Reshaping a nanobody against an archaeal DUF4258 protein

The surface this nanobody covers is made mostly of beta strands and the short loops between them, with tyrosines and valines lying among charged side chains. It belongs to an archaeal DUF4258 domain-containing protein. All structures and binding effects here are computed, not measured, and may be mistaken.

Target: MNIRLSQETPKGKYLEVDCENQLVQIIFTWHSLDAIEDYEMTLENILNYLLYPEEVVKGHANRYIAHRRLNHHLARVVYEYDGRNVIVITFYISYVNRYFREGKYEDKILS

Starting nanobody: DVQLVESGGGLVQPGGSLRLSCAASESLSTFFAMAWYRQGPGEQRELVAVIITTRVTVYADSVKGRFTISRDNAKNMVYLLMSNLRPEDTAVYYCNRLNSEPWGQGTQVTVSS

Numbering runs sequentially along each chain, without an antibody scheme. Every substitution is in the nanobody, and each mutant is compared with the parent sequence, the best design so far.

Problem: What happens with S29->F and A33->R in CDR1, plus S100->Y in CDR3?

Solution: The mutant comes out far behind in the prediction, with no reliable pose. In the parent, S29 and S100 hydrogen-bond to the target's backbone, and A33 rests against target Y81. Three bulkier side chains may crowd these close approaches, though none can be singled out.

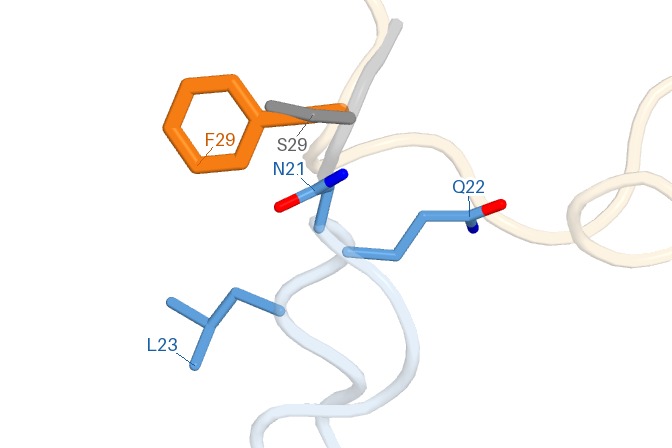
S29->F overlaid on the parent's pose near target N21, Q22 and L23, with the old side chain gray, the new one orange and target residues blue. Throughout, dashed lines are the polar contacts of just the one model drawn; the text goes by what most predictions agree on, which may be fewer bonds.

Problem: How does R97->G in CDR3 fare?

Solution: It is predicted to be strongly deleterious. R97 lies against target G83 and hydrogen-bonds to its backbone, and with glycine the complex has no dependable pose. The arginine seems to be worth its place despite the like charge of target R84 nearby.

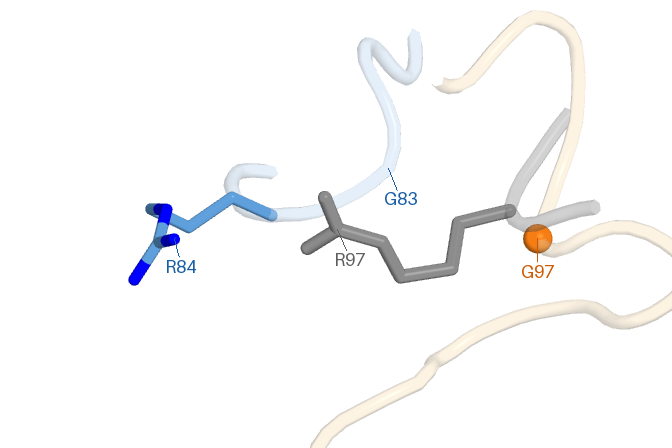
R97->G beside target G83 and R84.

Problem: What does V58->L in CDR2 do?

Solution: The modelled interface improves. Valine touches target I109, whereas leucine meets target V56 and Y64. Its extra carbon probably gives it the reach to settle on this hydrophobic patch. The mutant becomes the parent sequence.

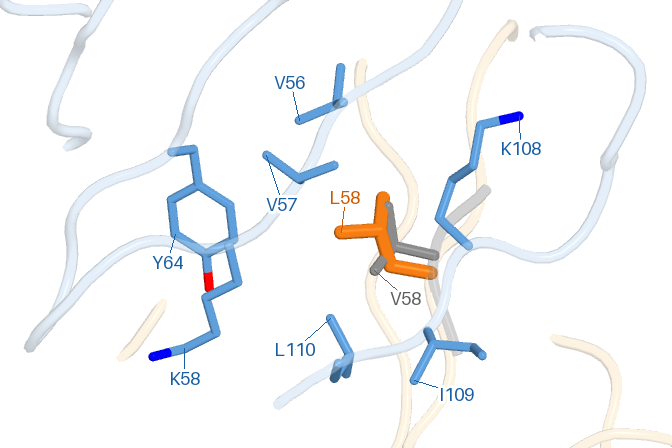
V58->L among target V56, Y64 and I109.

Problem: And F32->M in CDR1?

Solution: Predicted binding is much weaker. Methionine keeps the ring's partners, target V24, Y79, Y81 and V86, but the pose moves, parting nanobody V56 from target V56 and nanobody L58 from target Y64. The rigid ring may help orient the whole binder.

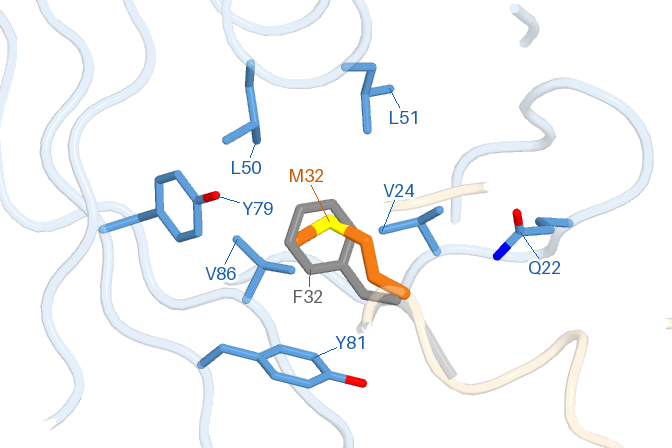
F32->M with target V24, Y79, Y81 and V86.

Problem: What follows from T54->L and T57->R in CDR2, with S100->A in CDR3?

Solution: This mutant comes out ahead in the prediction. Position 54 still only grazes target E20 and Q22, and R57 finds no lasting partner. A100 gives up serine's hydrogen bonds to the backbone of target D82 and G83, while nanobody N99 gains one to that of target Y81. These contacts do not clearly explain the gain. All three substitutions carry forward.

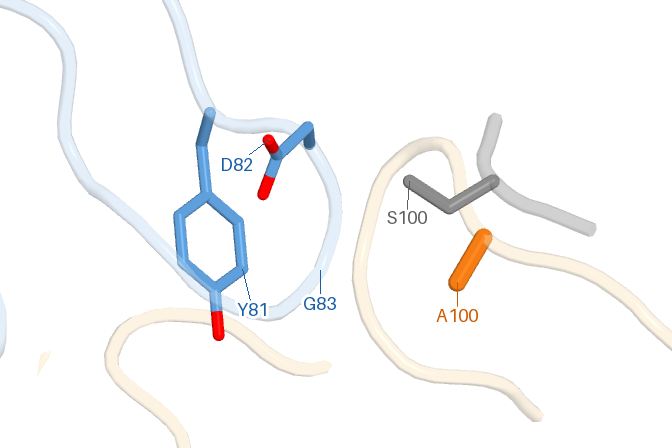
S100->A near target Y81, D82 and G83.

Problem: How does CDR1 respond to L28->Y, S29->A and T30->V?

Solution: The modelled interface deteriorates sharply. None of the new residues keeps hold of the target, the backbone bond between position 29 and target L23 disappears, and nanobody L58 leaves target V56. Since alanine could make the same backbone bond, the loop has probably been displaced.

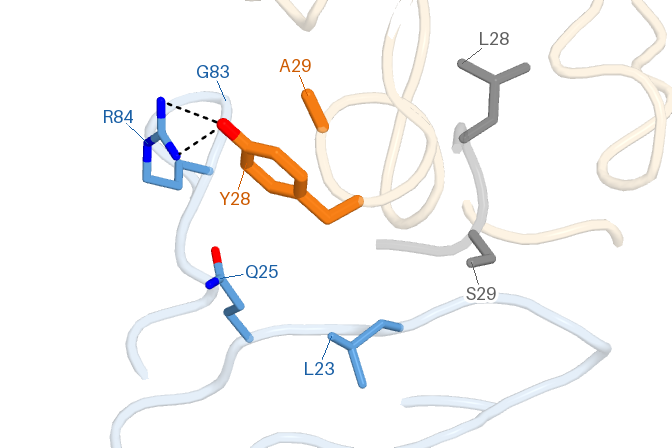
S29->A and L28->Y near target L23, Q25 and R84, with the parent overlaid on the new pose.

Problem: What about L54->R and L58->R in CDR2, with L98->V in CDR3?

Solution: Together they are predicted to impair binding severely, and no credible pose emerges. In the parent, L58 sits on target V56 and Y64, and L98 on target Y64 and Y81. Charging one leucine and shortening the other could undo this hydrophobic cluster, but R54 may also contribute.

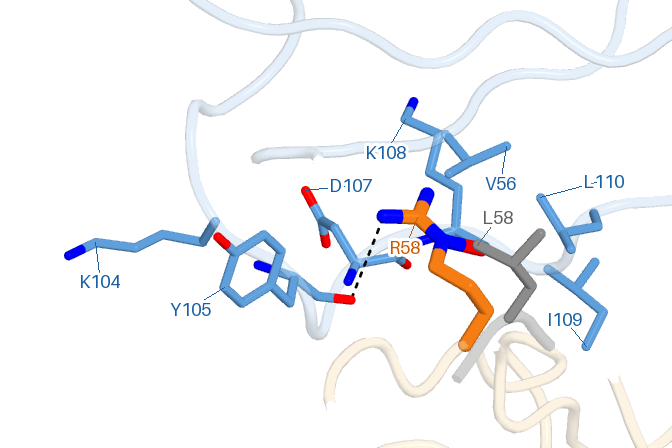
L58->R near target V56, K108 and I109.

Problem: What is the effect of T30->I and F31->N in CDR1, with R55->Q in CDR2?

Solution: The mutant falls far behind in the prediction, its placement uncertain. The parent's T30 brushes target L23, F31 bonds to target Q22 through its backbone, and R55 forms a salt bridge with target E20. Glutamine cannot supply that charge, although the loss could equally come from CDR1.

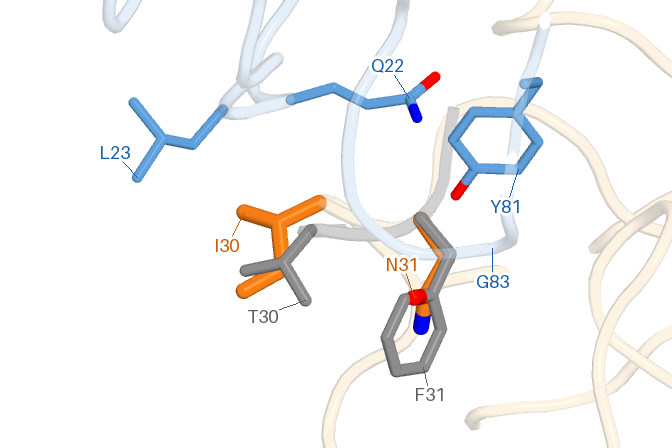
F31->N and T30->I overlaid on the parent's pose near target Q22, L23 and Y81.

Problem: How do L28->G, S29->K and F32->M work together in CDR1?

Solution: Predicted binding is weaker. K29 trades the backbone bond with target L23 for a salt bridge to target D18. M32 keeps its hydrophobic neighbours but loses the hydrogen bond to target Y81, and nanobody F31 and R97 lose hydrogen bonds too. The drop is milder than for F32->M alone in an earlier parent, so the other substitutions may partly compensate.

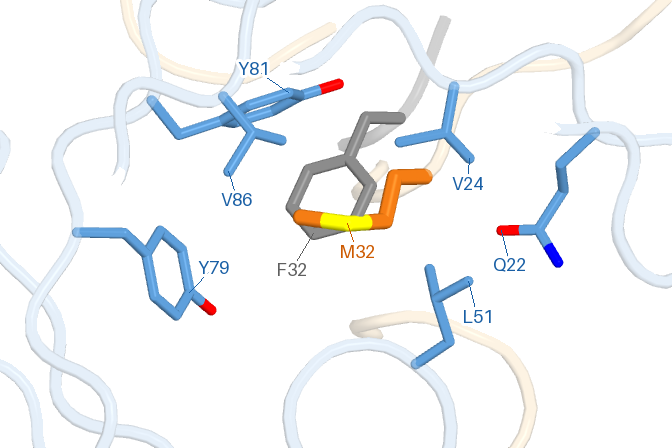
F32->M among target V24, L51, Y81 and V86.

Problem: What does L58->Y do in CDR2?

Solution: The substitution is predicted to be highly deleterious. Tyrosine hydrogen-bonds to the backbone of target V56 and touches target I109, but gives up target Y64. Like the original valine, it misses a contact that leucine makes, and its ring may be too large for the site.

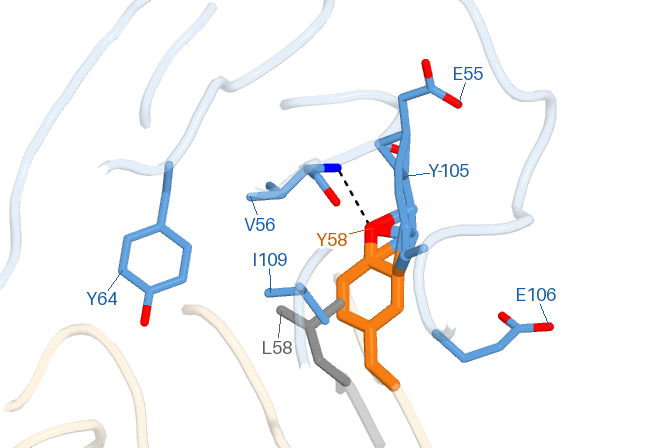
L58->Y near target V56, Y64 and I109.

Problem: What comes of S29->R and A33->M in CDR1, with T53->G in CDR2?

Solution: The combination is predicted to be beneficial. R29 keeps the backbone bond with target L23, adding a salt bridge to target D18 and a hydrogen bond to the backbone of target N21, despite target R4 nearby. M33 reaches target Y64 as well as Y81, while position 53 still just skims target Q22. Either longer side chain could account for the gain, and all three substitutions enter the parent sequence.

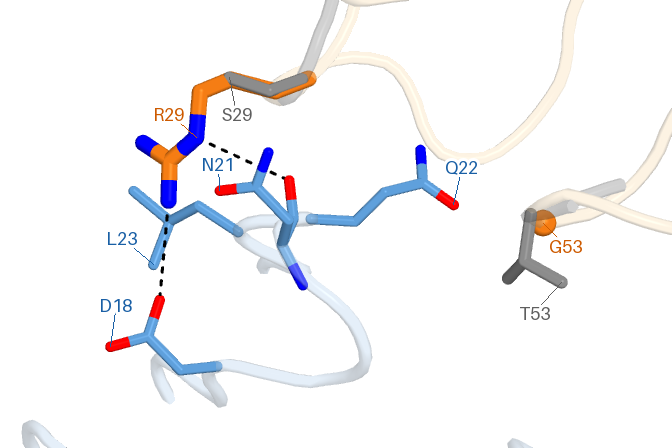
S29->R and T53->G with target D18, N21, Q22 and L23.

Problem: What about T30->Y and M33->V in CDR1, with R97->I in CDR3?

Solution: The modelled interface deteriorates greatly. Y30 loses threonine's hydrogen bond to target R84, V33 falls short of target Y64, and I97 touches target G83 without bonding to it. The salt bridge from nanobody E26 to target R84 also goes. New hydrogen bonds to target Q22 apparently cannot make up for this.

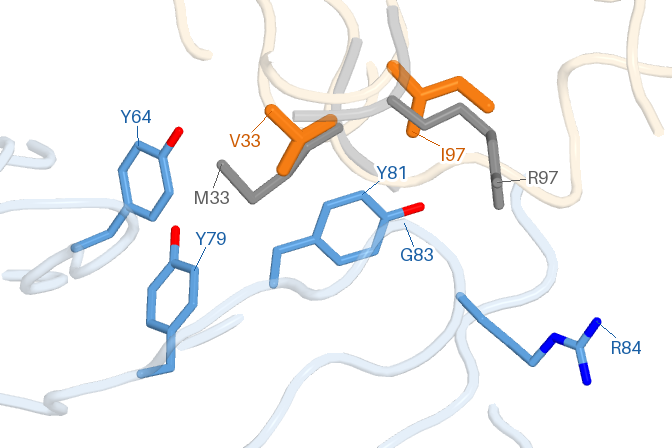
R97->I and M33->V near target Y64, Y81, G83 and R84.

Problem: How do F32->L, R55->E and R97->S, one in each CDR, fare?

Solution: Predicted binding is far weaker, and the nanobody adopts a different pose. L32 loses target V24 and L51, and S97 leaves target G83. E55 forfeits the salt bridge with target E20, which it would be expected to repel. Any of these could drive the change.

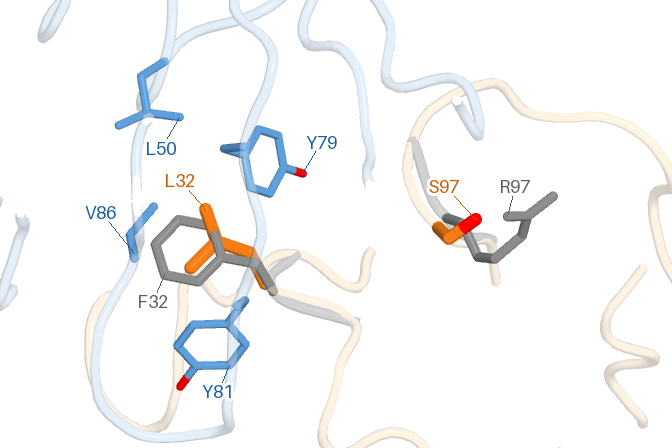
F32->L and R97->S near target Y79, Y81 and V86, with the parent overlaid on the new pose.

Problem: What happens with L58->P in CDR2?

Solution: It is predicted to impair binding heavily. Proline lets go of target V56 and Y64, and the pose shifts. It lacks leucine's reach and may also distort the local backbone.

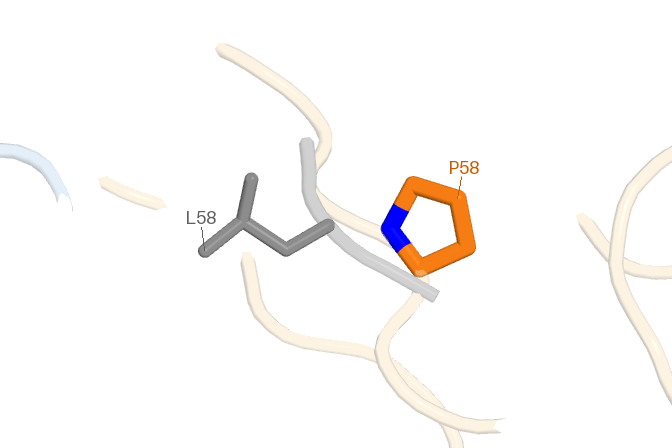
L58->P with the parent overlaid on the new pose and no target residue close enough to draw.

Problem: What does L54->R in CDR2 do on its own?

Solution: The mutant ends up far behind in the prediction. Leucine leans on target Q22, while arginine yields no trustworthy pose, even with acidic target E20 nearby. A position that accepts threonine and leucine may not accommodate a long, charged side chain. This could also help explain the earlier triple mutant containing R54.

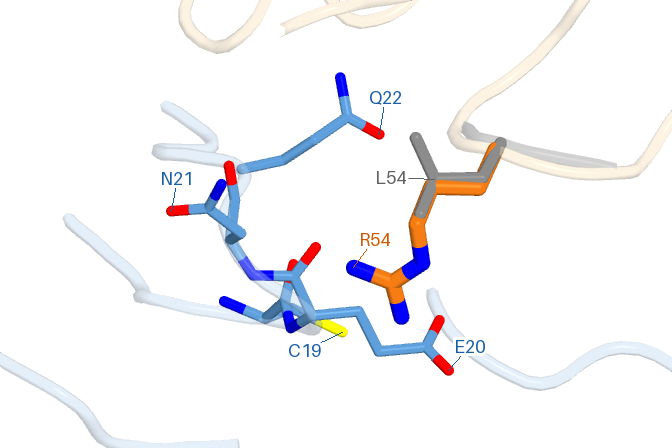
L54->R overlaid on the parent's pose near target E20, N21 and Q22.

Problem: What is the result of R29->Y and M33->F in CDR1, with G53->H in CDR2?

Solution: The set is predicted to be strongly deleterious. Y29 reduces the salt bridge with target D18 to a hydrogen bond, F33 adds target Y79, and H53 presses against target C19, Q22 and L51. The lost charge or crowding by the rings may be responsible, but the broader contacts do not themselves explain the drop.

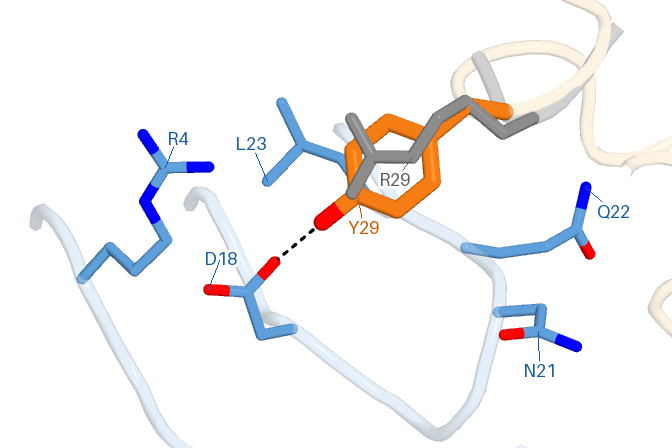
R29->Y with target R4, D18, N21, Q22 and L23.

Problem: And R55->K in CDR2?

Solution: The substitution is predicted to be neutral. Lysine only brushes target E20, where arginine forms a salt bridge, so that bridge seems dispensable, at least while the positive charge remains. The parent sequence stays.

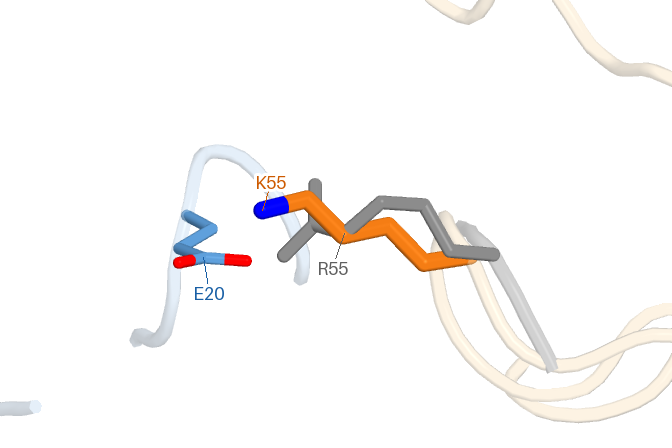
R55->K beside target E20.

The best design combines S29->R, A33->M, T53->G, T54->L, T57->R, V58->L and S100->A. It comes out far ahead of the start in the prediction, with a confidently modelled interface.

Final nanobody: DVQLVESGGGLVQPGGSLRLSCAASESLRTFFMMAWYRQGPGEQRELVAVIIGLRVRLYADSVKGRFTISRDNAKNMVYLLMSNLRPEDTAVYYCNRLNAEPWGQGTQVTVSS

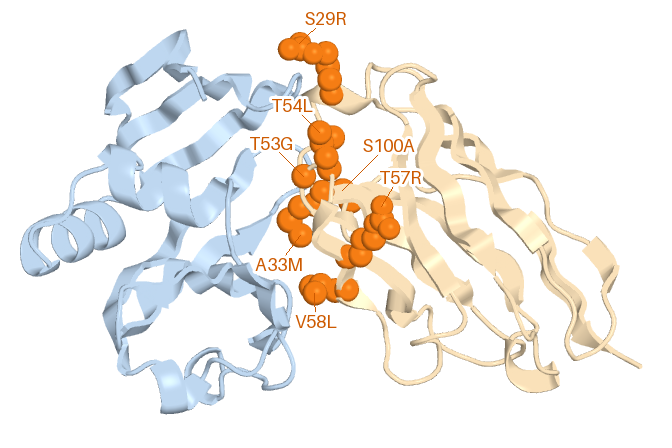
The final complex, with the target pale blue, the nanobody pale orange and the changed side chains as orange spheres.

For this target, the predictions favor a well-fitted hydrophobic centre. The nanobody's F32 lies against target V24, L51, Y81 and V86, its L58 against target V56 and Y64, and its M33 and L98 against target Y64 and Y81. Around these, they favor nanobody R97 bonding to target G83, and R29 pairing with target D18 while its backbone holds target L23. Position 55 takes arginine or lysine near target E20. The evidence is firmest for positions 32, 58 and 97, since 29, 33 and 98 change only in groups.

The predictions argue against methionine at 32, glycine at 97, arginine at 54, and tyrosine or proline at 58. They also warn against adding bulk simply to touch more of the target, as extra contacts can accompany much weaker predicted binding.